Side-chain replacements in a nanobody against thioredoxin

Thioredoxin is a small protein that reduces disulfide bonds in other proteins. The site considered here lies toward its C-terminal end and spans strand, helix and loop residues.

Target sequence: MATVELTKENFEETLTGSDIVLIDFWAAWCGPCRMFGPVYEQAAQRHPGIVFGKVDTEAQPELAAAFRISSIPTLMAVRERTVLYAQPGALPPQALEELIAEIRSVDMGDLRRRAAEGAAEQG

Starting nanobody: EVQLVESGGGLVQPGGSLTLSCAASGSTSGILRMAWYRQAPGKKRELVAGILRSGITKYMDSVKGRFTISRDNAKNSVYLQMNSLRAEDTAVYYCAALQLSPSGRSEYWGQGTLVTVSS

All structures here are computed, and every verdict on binding is derived from them rather than measured. Numbering runs sequentially along each chain, not by an antibody scheme. Each trial makes one replacement in the parent sequence, meaning the best design so far.

Does the variant with Ser54 to Tyr, in the binder's CDR2 loop, hold the target more tightly? Seemingly not; its predicted grip loosens. Neither it nor the starting nanobody can be placed reliably on the target, so contacts cannot explain the loss. Ser54 stays.

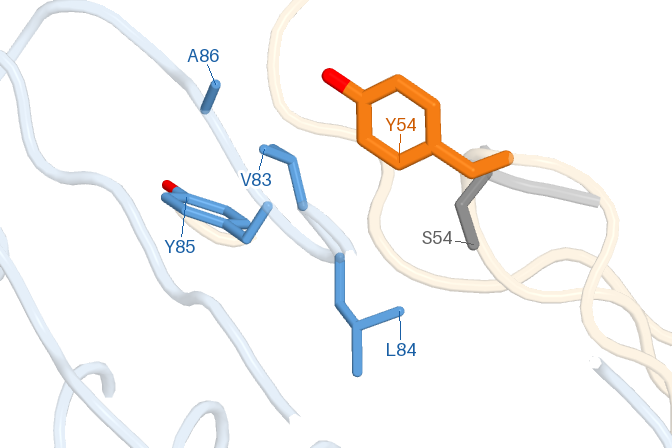
Ser54 to Tyr, with the old side chain in gray, the new one in orange and target residues Val83, Leu84, Tyr85 and Ala86 in blue. Each close-up shows one of several predicted models, with close polar atoms joined by dashes; the text follows the consensus of the predictions, so the two can differ.

How does Leu52 to Trp, also in CDR2, change affinity for the target? It is predicted to lower it. Again there is no trustworthy binding arrangement to show what the larger ring does, and the parent sequence keeps Leu52.

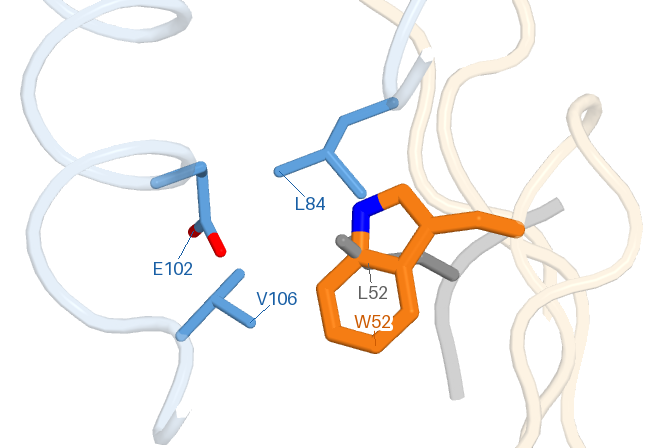
Leu52 to Trp, with target residues Leu84, Glu102 and Val106.

Does Arg53 to Gly, in CDR2, leave binding unchanged? No, predicted binding goes up sharply. The nanobody now takes a definite position on the target, although Gly53 makes no lasting contact itself. Perhaps the long, charged arginine is in the way, or glycine allows the loop a more suitable shape. Gly53 is carried forward.

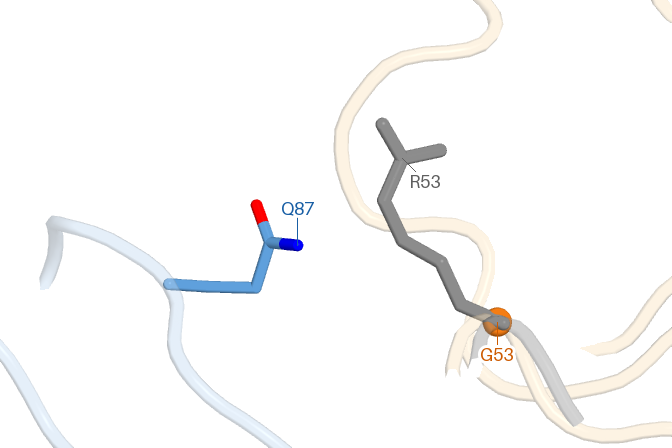
Arg53 to Gly, with target residue Gln87.

Is Leu100 to Gln, in CDR3, a gain or a loss for binding? A large loss, by prediction. Leucine rests against the target's Leu91, Ala95, Glu98 and Leu99, whereas the glutamine variant has no dependable placement. A polar amide probably suits this mostly nonpolar patch poorly. Leu100 remains.

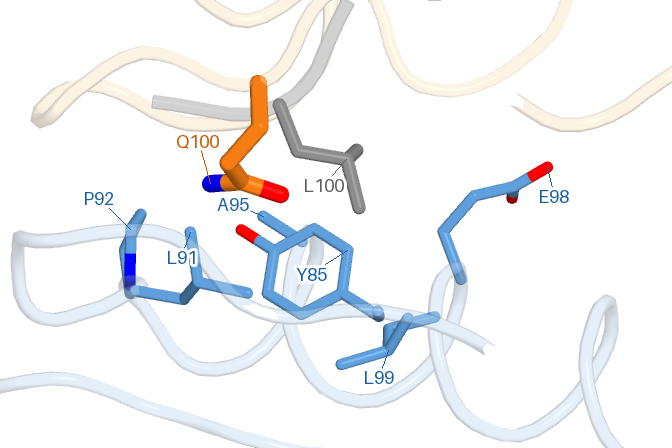
Leu100 to Gln, overlaid on the parent complex, with target residues Leu91, Ala95, Glu98 and Leu99.

Does the Leu100 to Phe variant hold the target more tightly? Seemingly yes; its modelled grip tightens. The ring keeps leucine's partners and reaches the target's Tyr85 and Glu102, while its backbone hydrogen-bonds to Tyr85. A larger nonpolar side chain appears to fill the patch better. Elsewhere, binder Gly30 gains a backbone hydrogen bond to target Gln87, and binder Leu52 meets target Val106. The binder's Arg33 and Ile56 lose their packing against target Glu102 and Arg114, respectively, and its Lys58 loses a hydrogen bond to target Ser105. Phe100 joins the parent sequence.

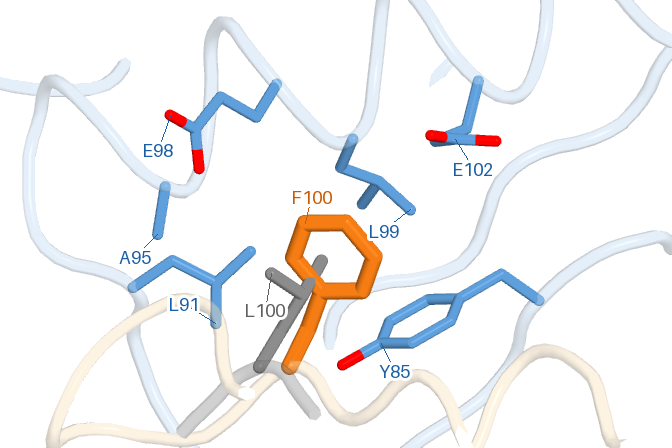
Leu100 to Phe, with target residues Tyr85, Leu91, Ala95, Glu98, Leu99 and Glu102.

How does Ser101 to Ile, in CDR3, change affinity? Computed affinity stays about the same. Either side chain only grazes the target's Ala90, Leu91 and Pro92, so the added nonpolar surface seems to find little use. Ser101 is retained.

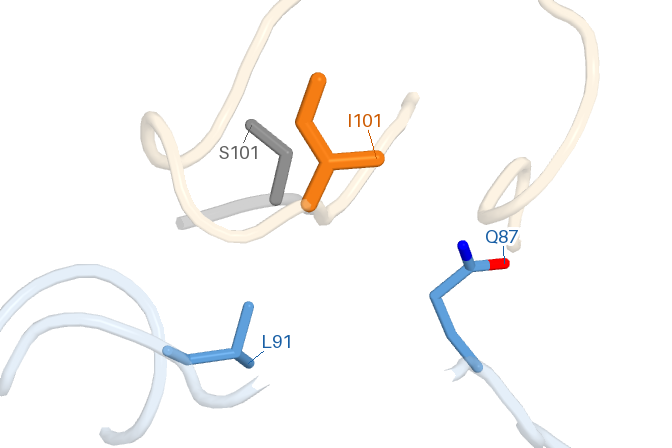
Ser101 to Ile, with target residues Gln87 and Leu91.

Does Gly104 to Met, in CDR3, leave binding unchanged? No, predicted binding falls steeply. Glycine brushes the target's Pro92 and Ala95, and with methionine the nanobody's position becomes uncertain. There may be no room for a long side chain, or the loop may need glycine's backbone freedom. Gly104 stays.

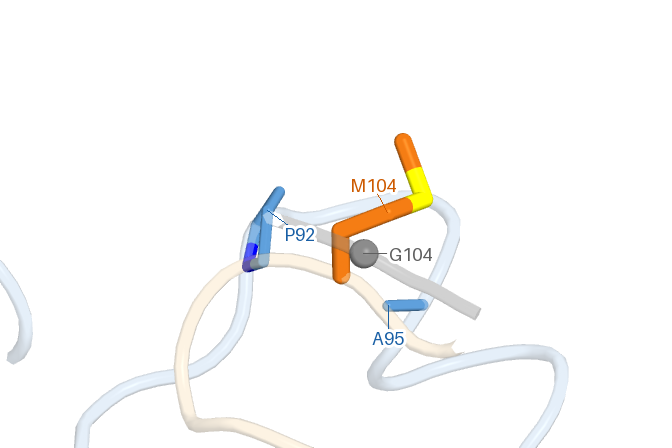
Gly104 to Met, overlaid on the parent complex, with target residues Pro92 and Ala95.

Would you call Gly55 to Ile, in CDR2, a gain or a loss? The prediction is a heavy loss. Gly55 makes only glancing contact with target Arg114, yet the variant no longer docks convincingly. So faint a contact hardly explains the drop; a branched residue may instead distort the turn of the loop. Gly55 is kept.

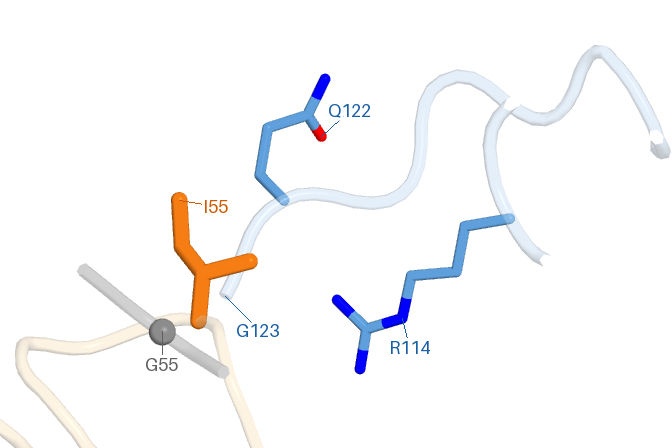
Gly55 to Ile, overlaid on the parent complex, with target residues Arg114, Gln122 and Gly123.

Does the variant with Leu32 to Val, in CDR1, hold on more tightly? Seemingly not; its computed grip loosens. Leucine lies against the target's Tyr85 and Glu102, but the shorter valine reaches only Tyr85. Binder Phe100 also loses its backbone hydrogen bond to Tyr85 and its contact with Glu102, suggesting that reach at position 32 supports the neighbouring packing too. Leu32 remains.

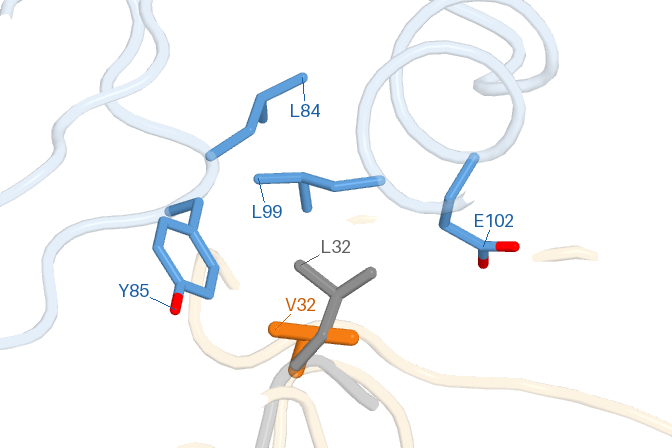
Leu32 to Val, with target residues Leu84, Tyr85, Leu99 and Glu102.

How does Leu98 to Asn, in CDR3, change affinity? It is expected to lower it. Packing against target Glu102 gives way to a hydrogen bond with that residue, while binder Phe100 loses its backbone bond to target Tyr85 and its contact with Ala95. Polar groups must shed water to pair up, so the new bond may not repay what is lost. Leu98 stays.

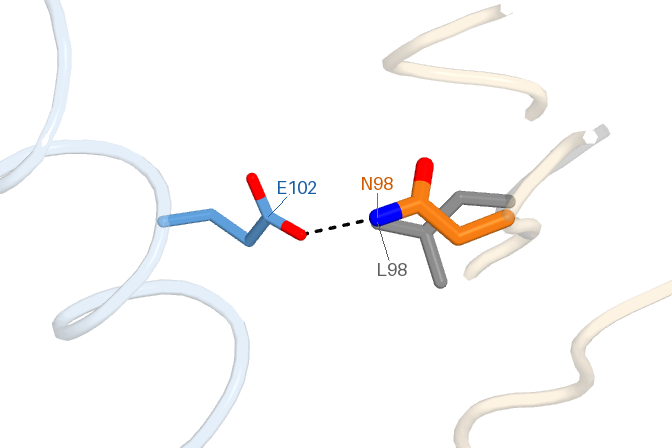
Leu98 to Asn, with target residue Glu102.

Does Ile56 to Tyr, in CDR2, leave binding unchanged? No, modelled binding goes down a long way. Isoleucine sits against target Val106; tyrosine keeps that contact, adds Asp107 and Leu111, and hydrogen-bonds to the Asp107 backbone. Binder Phe100, however, loses its backbone bond to target Tyr85. The bulky ring may shift the nanobody, but the contacts in this trial do not account for so large a fall. Ile56 is retained.

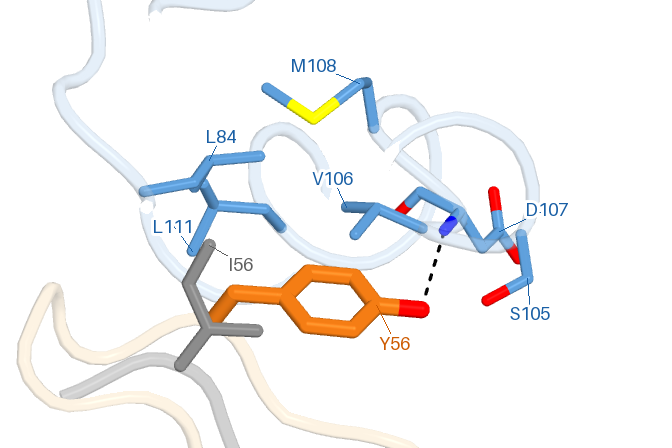
Ile56 to Tyr, with target residues Val106, Asp107, Met108 and Leu111.

Is Ser54 to Ala a gain or a loss, in your view? Seemingly neither; the prediction is a wash. Serine skims the target's Val83 and Leu84, and alanine does likewise while also brushing Thr82. The hydroxyl appears to contribute little, and the parent sequence keeps Ser54.

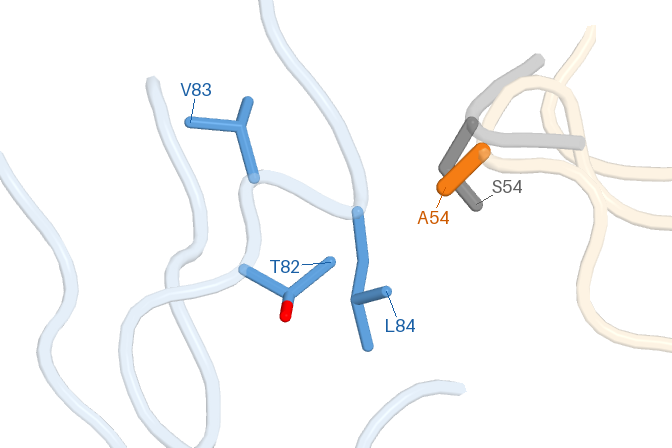
Ser54 to Ala, with target residues Thr82, Val83 and Leu84.

Does the Ser101 to Tyr variant hold the target more tightly? Seemingly not; its predicted grip is far looser. Serine lies lightly against the target's Ala90, Leu91 and Pro92, while tyrosine leaves the complex poorly defined. Since isoleucine is tolerated here, the trouble may be the length and rigidity of the aromatic side chain. Ser101 stays.

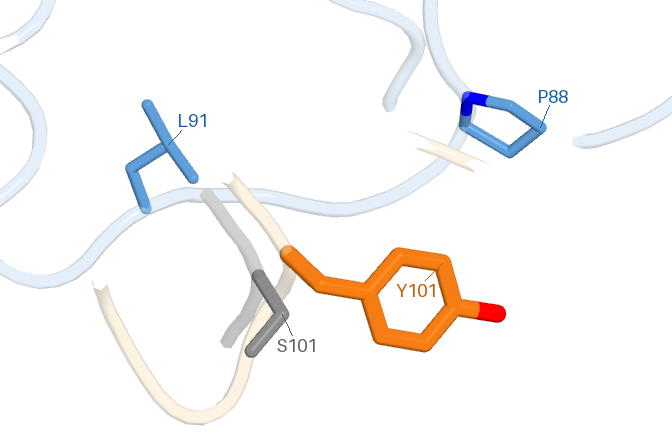
Ser101 to Tyr, overlaid on the parent complex, with target residues Pro88 and Leu91.

How does Leu32 to Phe change affinity? It is predicted to raise it. Phenylalanine keeps the contacts with target Tyr85 and Glu102 and extends to Leu84, Leu99 and Ile103. Together with the valine trial, this suggests a nonpolar space between the target's strand and helix that rewards fuller occupation. Phe32 is carried forward.

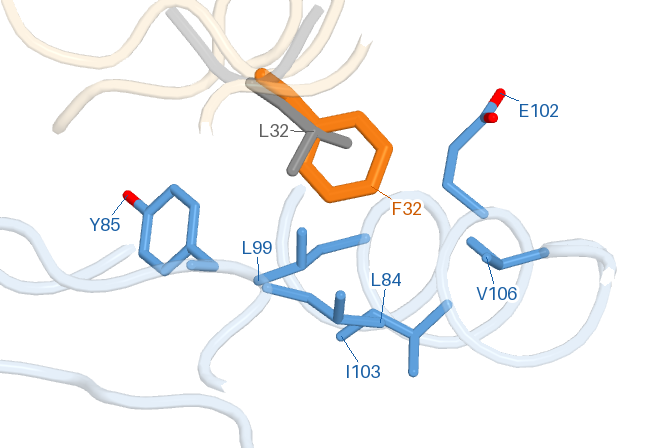
Leu32 to Phe, with target residues Leu84, Tyr85, Leu99, Glu102 and Ile103.

Does Ile56 to Pro leave binding unchanged? No, computed binding goes down. In the current parent sequence, isoleucine nestles against the target's Val106, Met108 and Leu111. Proline loses Met108, although binder Ser54 now presses against target Leu84. Its shorter reach or constrained backbone may be responsible. Ile56 remains.

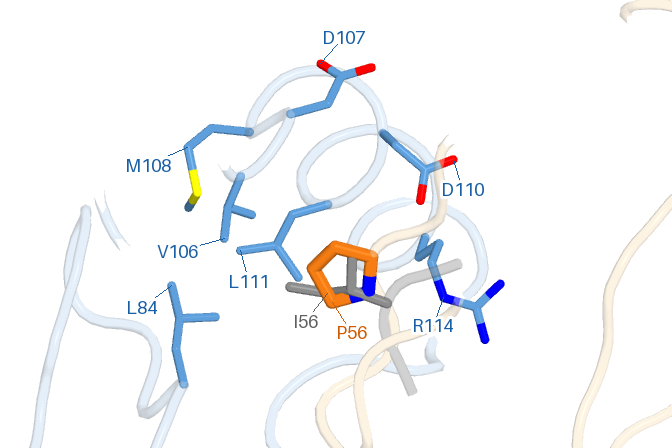
Ile56 to Pro, with target residues Leu84, Val106, Met108 and Leu111.

The best design of the series combines Leu32 to Phe, Arg53 to Gly and Leu100 to Phe. It is predicted to bind far better than the starting nanobody, through a confidently modelled interface.

Final nanobody: EVQLVESGGGLVQPGGSLTLSCAASGSTSGIFRMAWYRQAPGKKRELVAGILGSGITKYMDSVKGRFTISRDNAKNSVYLQMNSLRAEDTAVYYCAALQFSPSGRSEYWGQGTLVTVSS

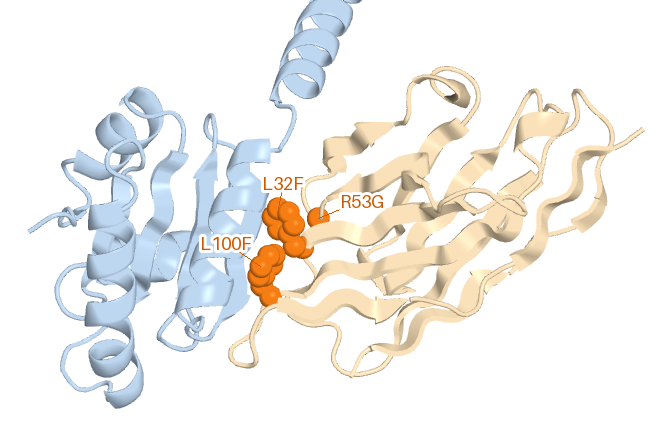
The final complex, with the target in pale blue, the binder in pale orange and the side chains that differ from the start as orange spheres.

Against this target, the predictions favor large nonpolar side chains at binder positions 32 and 100, with phenylalanine the best of those tried. Both rings meet the target's Tyr85, Leu99 and Glu102. Around them, aliphatic binder residues are favored: Leu98 against target Glu102, Leu52 against Val106, and Ile56 against Val106, Met108 and Leu111. The binder's Arg33 and Arg105 form salt bridges with target Glu102 and Glu98, respectively, its Gly30 backbone bonds to Gln87, and its Pro102 rests on Gly89, though no trial tests these positions.

The predictions also favor glycine at binder positions 53, 55 and 104, despite little or no direct contact. Position 54 accepts serine or alanine, and position 101 serine or isoleucine. The choices to avoid are a shorter side chain at 32, polar amides at 98 or 100, arginine at 53, tryptophan at 52, proline at 56, bulk at 55 or 104, and tyrosine at 54, 56 or 101.